# Side-chain substitutions in a minibinder against a Veillonellaceae carbonate dehydratase

An exposed stretch of loop is a difficult surface to bind. Its backbone amides and carbonyls are already satisfied by water, so a partner must replace the hydrogen bonds it displaces while accommodating a mixture of charged and nonpolar side chains. The site considered here, on a carbonate dehydratase from Veillonellaceae, consists mostly of loop residues with a few from neighboring strands. All structures and binding changes described below are computed from predicted interfaces, not measured.

Target sequence: MLKASPKTFWSQTEVLPKINASAHIAEAASVIGSVTISAGVMVCPGASIRGDEGMPIFIGEDSNIQDGAVLHGLMNKRKVVQGNEYSIYVGNRVSCGHCCVVHGPCVIHDDTFIGFNAVVIGSEIDEHVYIGHGAQVVGVHIAAGRYVEHGTSVLTQAQADALPEIPIAIRDFNAEVVEKNTELARTY

Starting minibinder, 66 residues: GITLLQAYKAAQPSLIEALPNINGRVNMDWYFDFEYEGERYRLTAYREKDPDTGDEYEEMRAVRKL

Here is the predicted structure of the unmutated complex.
């Protein structure tokens, strides 16, 4: 589904998604409203990117939004990236893993991996972060290069500040995911 | 009938081929004719260039059968 947002009391205009022509959007995906999708992005089957409440949503180059992932904004709160306001900002080469949820206001910087079934709400995630499968990240700022262990909850800034560095063994995992998904985006 | 997403996907090779040739011809409608399941269609795409970054985007506005 590729659709404009409706007129609402918080948004008086219908907004169409803006998509770079090299992006792949699966037939079973939904991209709705104030969403900008950059070059080389792969949007997988069942993904839902909905910019109808929290606006705008931005997805940077070569990122992937995997099967069943949900990105939805929040009406009244924004985060600032380089002087611009976003409900959700996803940088370059970010992987939003299968069935993850990103609920605005969120910033997810370059080269970050969000694991399968992970939940990221109201948070700022710096570069090269690995968020483990089934993790919950709520209302925090995670410094670059940090690791959230599978199935854990990061609910306070003190917890976020205490996170360990990403293990060497998995440091390149996101780059491999990005390489495969950008190839798929070019090949479909 | 064809959906807007189906039209985007069917016309995508033409959209990509046109990117280098639209230099200076942005912020206006472009028309891309294509075949889908033996029928001919026209996709209307509004081509936009971000004045700050130079990034180019399409708004898929309409599809009609020819």
């Amino acid at each position: 589904m590729l659709k404009a947002s409706p007129k609402t009391f918080w948004s008086q205009t219908e907004v169409l998604p803006k998509i770079n022509a090299s992006a792949h959007i699966a037939e079973a995906a939904s991209v709705i409203g104030s969403v900008t999708i950059s070059a080389g992005v792969m949007v997988c089957p069942g993904a839902s990117i909905r910019g109808d409440e929290g606006m705008p949503i931005f997805i940077g180059e070569d990122s992937n939004i995997q099967d069943g992932a949900v990105l939805h904004g929040l009406m009244n709160k924004r985060k600032v990236v380089q002087g611009n306001e976003y409900s959700i900002y996803v940088g370059n080469r970010v992987s939003c893993g299968h069935c993850c949820v990103v609920h605005g206001p969120c910033v997810i910087h370059d080269d970050t991996f969000i694991g399968f079934n992970a939940v990221v709400i109201g948070s700022e995630i710096d570069e090269h972060v690995y968020i483990g499968h089934g993790a919950q990240v709520v209302g925090v700022h995670i410094a670059a290069g940090r690791y959230v262990e599978h199935g854990t909850s990061v609910l306070t800034q003190a917890q976020a500040d205490a996170l360990p560095e990403i293990p060497i063994a998995i440091r390149d995992f996101n780059a491999e995911v990005v390489e495969k998904n950008t190839e798929l985006a070019r090949t479909y | 009938g064809i959906t807007l997403l189906q039209a985007y996907k069917a016309a995508q090779p033409s959209l990509i081929e046109a990117l280098p040739n639209i230099n200076g011809r942005v912020n206006m409608d472009w028309y891309f004719d294509f075949e889908y399941e033996g029928e001919r269609y026209r996709l209307t795409a509004y081509r936009e260039k971000d004045p700050d970054t130079g990034d180019e985007y399409e708004e898929m506005r309409a599809v009609r059968k020819l």

Target residues are always labelled as such, and all others belong to the binder. In the starting design, helix 1 places L5 against target M1, I25 and E27, while Y8, K9 and Q12 form hydrogen bonds to the target backbone. Strand 3 runs alongside target L16 to N20, and E48 on strand 2 forms a salt bridge with target K18. Each step is made on, and compared with, the working design, meaning the best variant up to that point.

## L15->Y

L15->Y is predicted to weaken binding greatly. L15, on helix 1, only grazes target A21, and the tyrosine variant cannot be placed reliably on the target. Since little direct contact is at stake, the larger ring may crowd the interface or disturb the binder's own packing. Leucine stays.

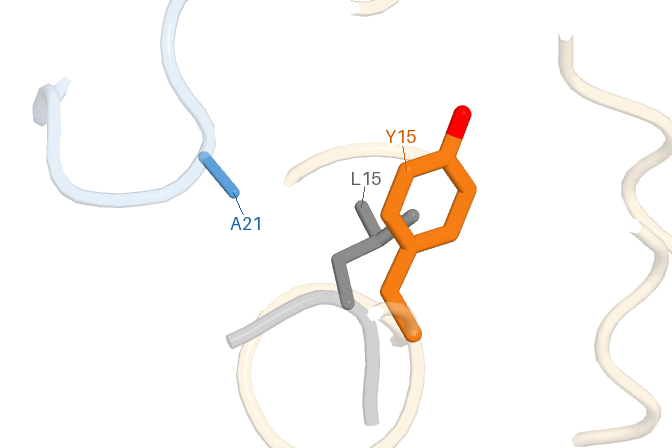
L15->Y laid onto the earlier design's pose near target A21, with the old side chain gray, the new one orange and target residues blue. Dashes in these pictures mark polar contacts in a single prediction; the text counts only contacts that most of the models share.

## L4->N/Y8->Q/M60->L

As a result of L4->N/Y8->Q/M60->L, much of the predicted affinity is lost. Beforehand, Y8 rests on target I19 and hydrogen-bonds to the backbone of target N20, A21 and A23, while M60 and, marginally, L4 meet target L2. The variant has no well-defined binding mode. Removal of the tyrosine is a plausible cause, although the substitutions are not tested separately.

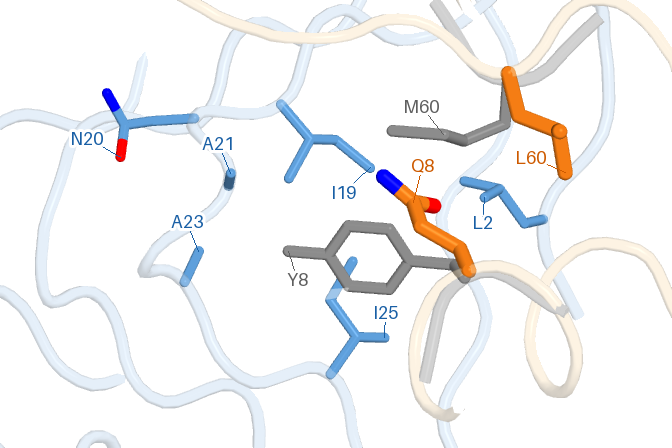
Y8->Q/M60->L laid onto the earlier pose, with target L2, I19, N20, A21, A23 and I25.

## E59->K

If the binder takes on E59->K, its engagement with the target will likely be severely impaired. E59, on strand 3, lies against target L16 and K18. No dependable complex emerges with lysine, but repulsion between the new positive charge and target K18 is a reasonable inference.

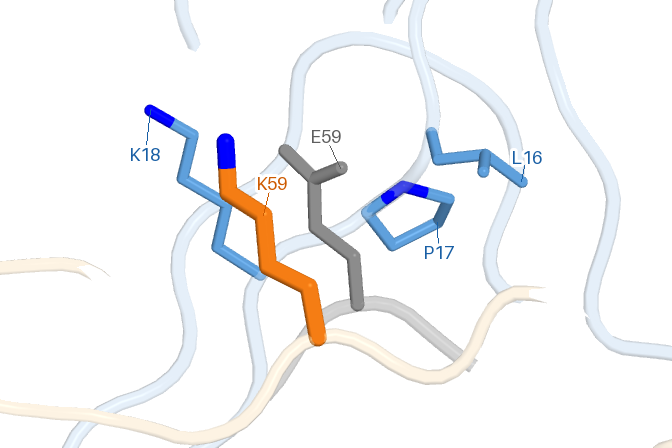
E59->K overlaid on the earlier pose beside target L16, P17 and K18.

## Q12->F

Q12->F leaves the design a far weaker binder in the model. The amide of Q12 reaches from helix 1 to hydrogen-bond with the backbone of target A21 and A23. The variant's placement is uncertain, but a phenyl ring cannot make these bonds and could shield the backbone from water without compensation.

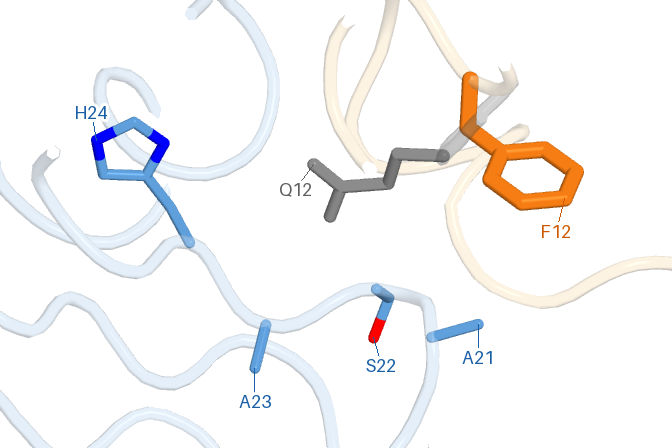
Q12->F overlaid on the earlier pose beside target A21, S22, A23 and H24.

## E48->Q/M60->Y/R61->Y

E48->Q/M60->Y/R61->Y weakens predicted binding. Neutral glutamine cannot keep the salt bridge to target K18, and rigid rings replace the flexible chains that meet target L2 (M60) and target L16 (R61). The new contacts are too uncertain to apportion the loss. The starting sequence remains the working design.

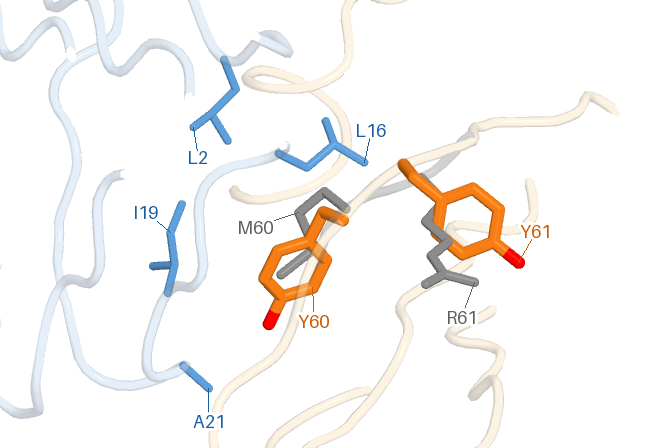
M60->Y/R61->Y with target L2, L16, I19 and A21.

## E59->D

As a result of E59->D, computed affinity toward the target falls sharply, and no trustworthy arrangement is found. Aspartate keeps the charge but is a methylene shorter, so negative charge alone is insufficient here. It may cover target L16 and K18 less well, and it is also a poor strand former.

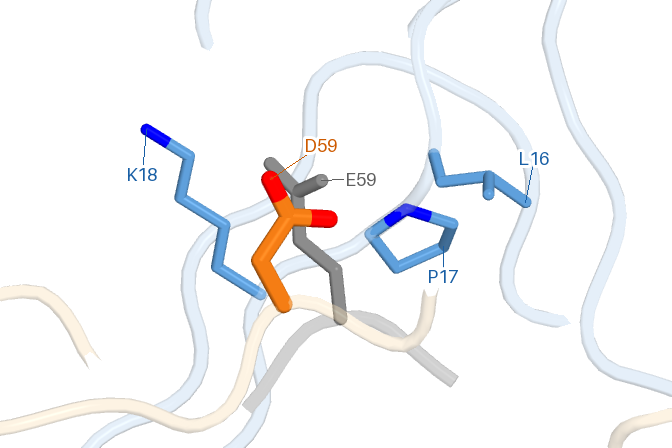
E59->D with target L16, P17 and K18.

## E56->V

If the binder takes on E56->V, its engagement with the target will likely be enhanced. Position 56 hydrogen-bonds to target N20 through its backbone both before and after, so the contacts do not explain the gain. The β-branched valine may steady strand 3, or it may help to remove a charge next to D55, which lies near target E61. V56 is carried forward.

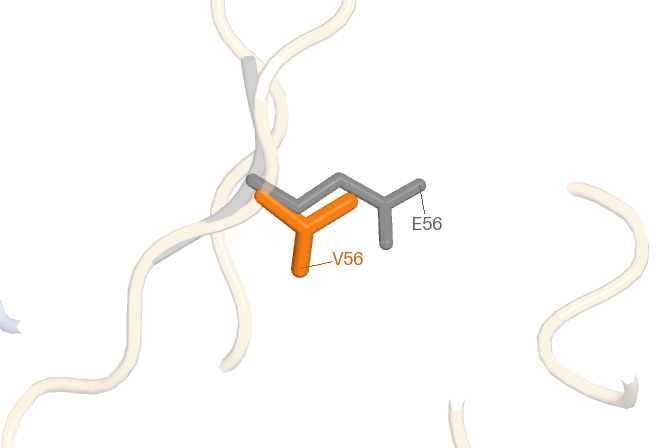
E56->V, with no target residue close enough to be drawn.

## V56->L/E59->W/M60->F

V56->L/E59->W/M60->F is expected to leave the design a much weaker binder. The original residues supply the backbone bond to target N20 and packing against target K18 and L2, respectively, whereas the variant has no reliable fit. Added bulk along strand 3, loss of β-branching, or both could be responsible.

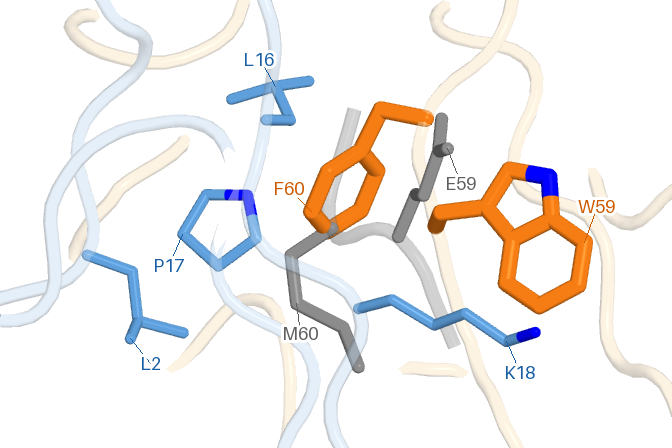
E59->W/M60->F with target L2, L16, P17 and K18.

## Y57->W

Y57->W greatly weakens modelled binding. Y57 extends from strand 3 to sit among target K18, I19, N20, T36 and I37, with a hydrogen bond to target S38. With tryptophan the complex is poorly defined, suggesting that this space accepts a single ring but not the wider indole.

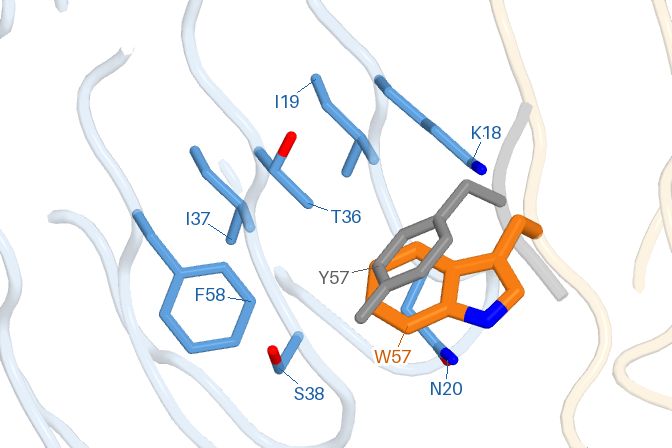
Y57->W with target K18, I19, N20, T36, I37 and S38.

## L4->F/K9->A/R61->A

As a result of L4->F/K9->A/R61->A, a large share of predicted affinity is lost. K9 hydrogen-bonds to the backbone of target I25, which an alanine side chain cannot do, while L4 and R61 only brush target L2 and L16. This makes K9->A a likely contributor, but the variant yields no credible geometry and the effects cannot be separated.

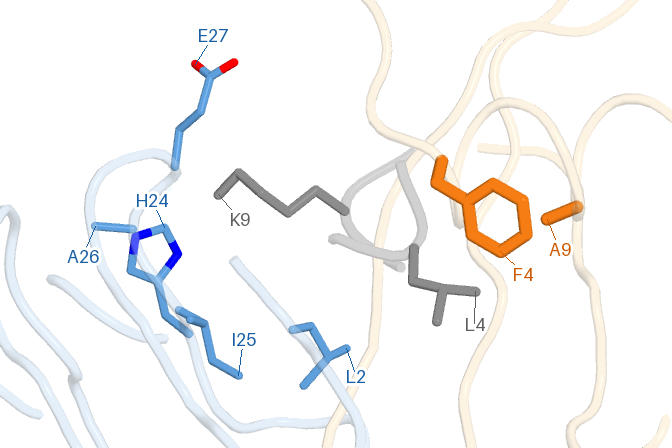
L4->F/K9->A laid onto the earlier pose, with target L2, H24, I25, A26 and E27.

## Y57->F/E58->W/E59->T

With Y57->F/E58->W/E59->T, engagement with the target will likely be enhanced. F57 keeps the tyrosine's packing but gives up the bond to target S38. W58 retains the main-chain hydrogen bond with target I19, and T59 rests on target L16 where E59 lay against target K18. Elsewhere, L4 settles onto target L2 and L19 onto target A21.

Replacing the glutamates with better strand formers may help hold this edge in register, although no single substitution can be credited. All three enter the working design.

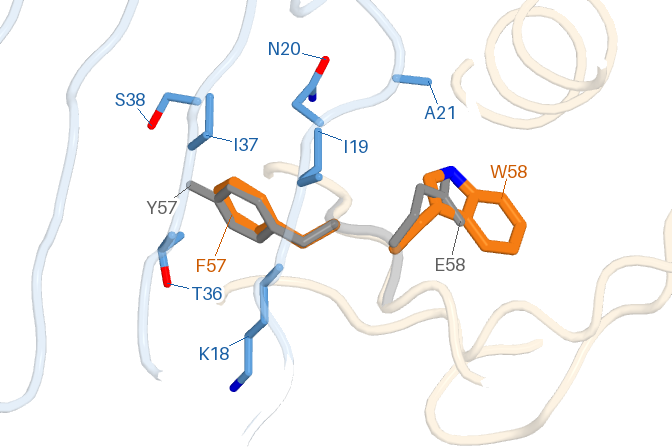
Y57->F/E58->W with target K18 to A21 and T36 to S38.

## L19->S

L19->S leaves the design a stronger predicted binder. L19, on helix 1, presses against target A21, which the smaller serine hardly reaches. W58 now contacts that alanine, and Q6 makes a hydrogen bond to target E27. One interpretation is that trimming position 19 gives the tryptophan room to approach the loop. S19 is retained.

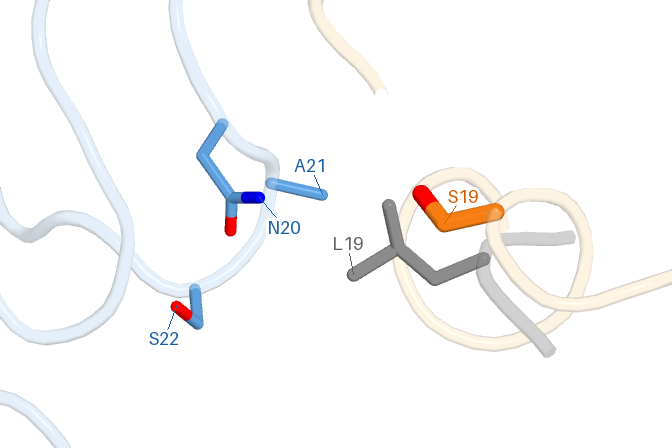
L19->S with target N20, A21 and S22.

## F57->Y

F57->Y has essentially no effect on predicted binding. The ring keeps the same neighbors and the hydroxyl restores the bond to target S38, while the bond from Q6 to target E27 disappears. Ring fit thus appears to matter more than the hydroxyl, whose bond may only repay the cost of leaving water. The working design keeps F57.

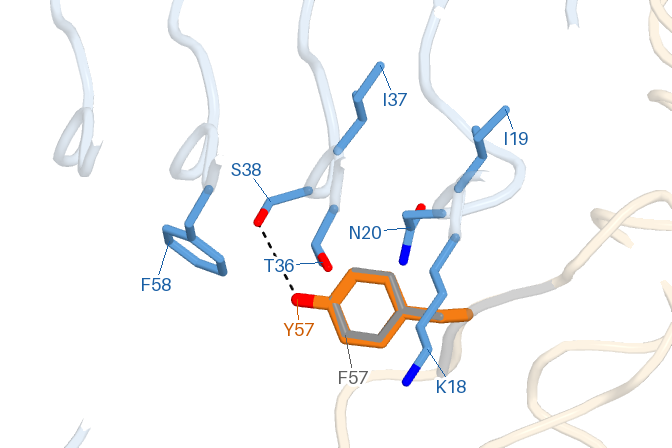
F57->Y with target K18, I19, N20, T36, I37 and S38.

## L5->P/I16->V/M60->Y

As a result of L5->P/I16->V/M60->Y, modelled affinity drops steeply. L5 spans target M1, I25 and E27, but proline reaches only target M1. V16 preserves the contact with target A21. Position 60 shifts from target L2 to target I19, against which Y8 no longer packs. K9 leaves the backbone of target I25 to bond and pack with target Y188, and Q6 comes to rest on target E27.

The pattern suggests a displaced helix 1, consistent with proline's restricted backbone, though Y60 may also compete with Y8 for space. The variant is set aside.

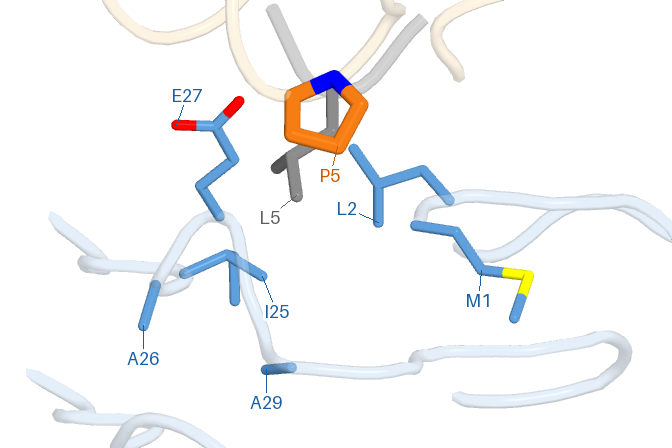
L5->P with target M1, L2, I25, A26, E27 and A29.

## T59->L

If the binder takes on T59->L, its engagement with the target will likely be preserved. Leucine reaches target K18 as well as target L16, while F57 loses contact with target I37, and these changes may offset each other. Position 59 evidently accepts more than one uncharged side chain in this background. T59 stays.

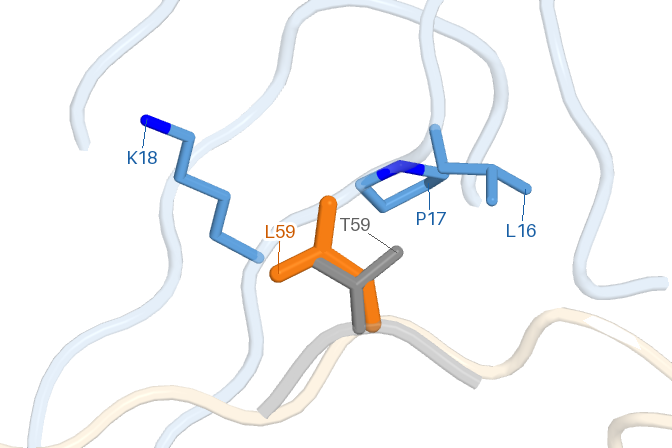
T59->L with target L16, P17 and K18.

## Y8->W/Q12->M/I16->Y

Y8->W/Q12->M/I16->Y leaves the design a far weaker binder by prediction. W8 lies against target I19, N20 and A21 but makes none of the tyrosine's hydrogen bonds. M12 likewise loses the glutamine's bonds and merely skims target A21. Y16 touches target S22 in addition to target A21, while Q6, W58 and M60 lose their contacts with target E27, A21 and L2, respectively.

Together with Q12->F, this suggests that nonpolar bulk cannot stand in for polar groups matched to the loop backbone.

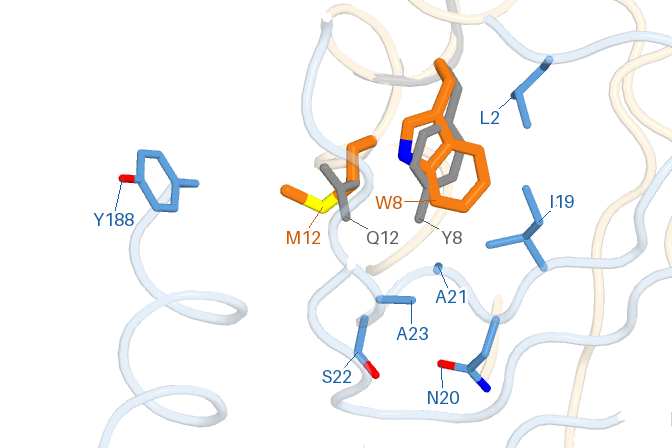
Y8->W/Q12->M with target L2, I19 to A23 and Y188.

## I16->R/P20->A/R61->K

I16->R/P20->A/R61->K is predicted to improve binding. R16 rests on target A21 as isoleucine does, position 20 has no persistent target contact in either form, and K61 remains at the fringe of target L16. F57 gains contact with target S38, while W58 moves off target A21.

These small shifts offer no clear explanation. Alanine may regularize helix 1, and arginine may suit a partly exposed helical position, but neither is tested alone. The set is carried forward.

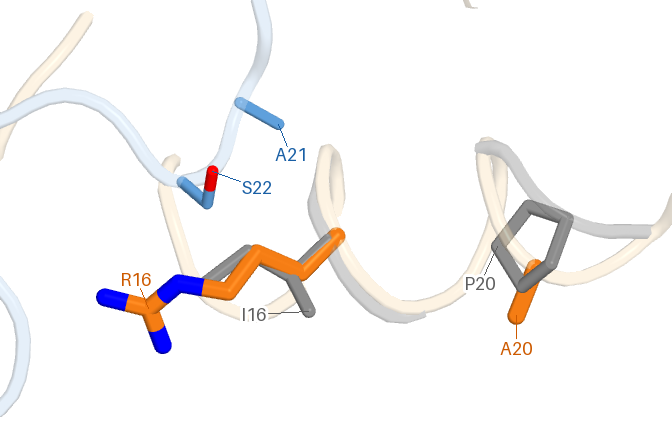
I16->R/P20->A with target A21 and S22.

## M28->I/W30->H/D52->E

As a result of M28->I/W30->H/D52->E, predicted affinity is neither appreciably gained nor lost. Positions 28 and 30 on strand 1 and position 52 in a loop make no lasting contact with the target before or after. M60 picks up a contact with target I19 without evident benefit, and the working design is unchanged.

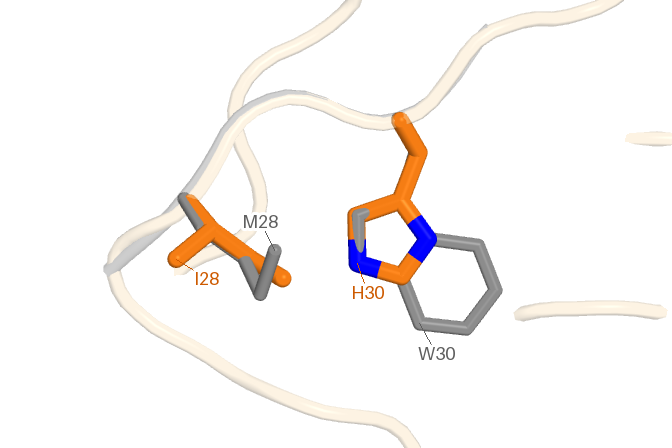
M28->I/W30->H, with no target residue close enough to be drawn.

## The resulting design: I16->R/L19->S/P20->A/E56->V/Y57->F/E58->W/E59->T/R61->K

The best design of the series is the one reached with I16->R/P20->A/R61->K. It is predicted to bind far better than the starting sequence, and its interface is modelled with confidence.

Final sequence: GITLLQAYKAAQPSLREASANINGRVNMDWYFDFEYEGERYRLTAYREKDPDTGDVFWTMKAVRKL

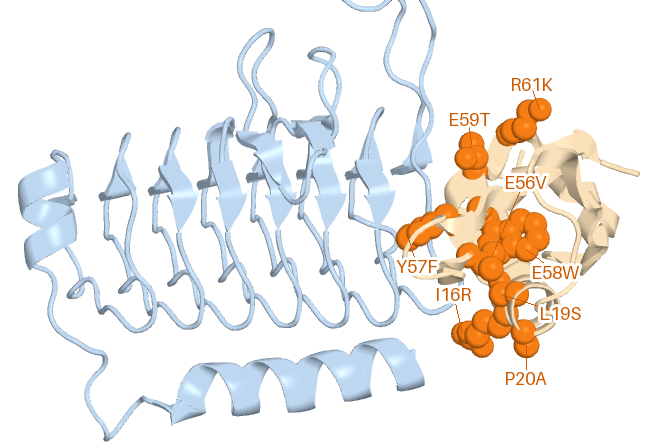
The whole final complex, with the target pale blue, the binder pale orange and side chains that differ from the start as orange spheres.

## What the target asks of a binder

The predictions favor a helix that offers polar groups to the target backbone: Y8 for target N20, A21 and A23, Q12 for target A21 and A23, and K9 for target I25. Nonpolar side chains flank these bonds, with L5 against target M1, I25 and E27, and L4 and M60 against target L2. Of these positions only 12 is varied alone, so the evidence for the others is less direct. Near target A21, serine is preferred to leucine at position 19 when W58 is present.

On strand 3, the predictions favor good strand formers at positions 56 and 58, whose backbones bond to target N20 and I19. Position 57 is best filled by a single aromatic ring, either phenylalanine or tyrosine. Threonine or leucine suits position 59 beside target L16, while E48 on the neighboring strand supplies the countercharge for target K18.

The substitutions most clearly disfavored are phenylalanine at 12, tyrosine at 15, tryptophan at 57, and lysine or aspartate at 59. Combinations that put proline at 5 or remove the hydrogen-bonding groups at 8 and 9 are also predicted to bind much more weakly.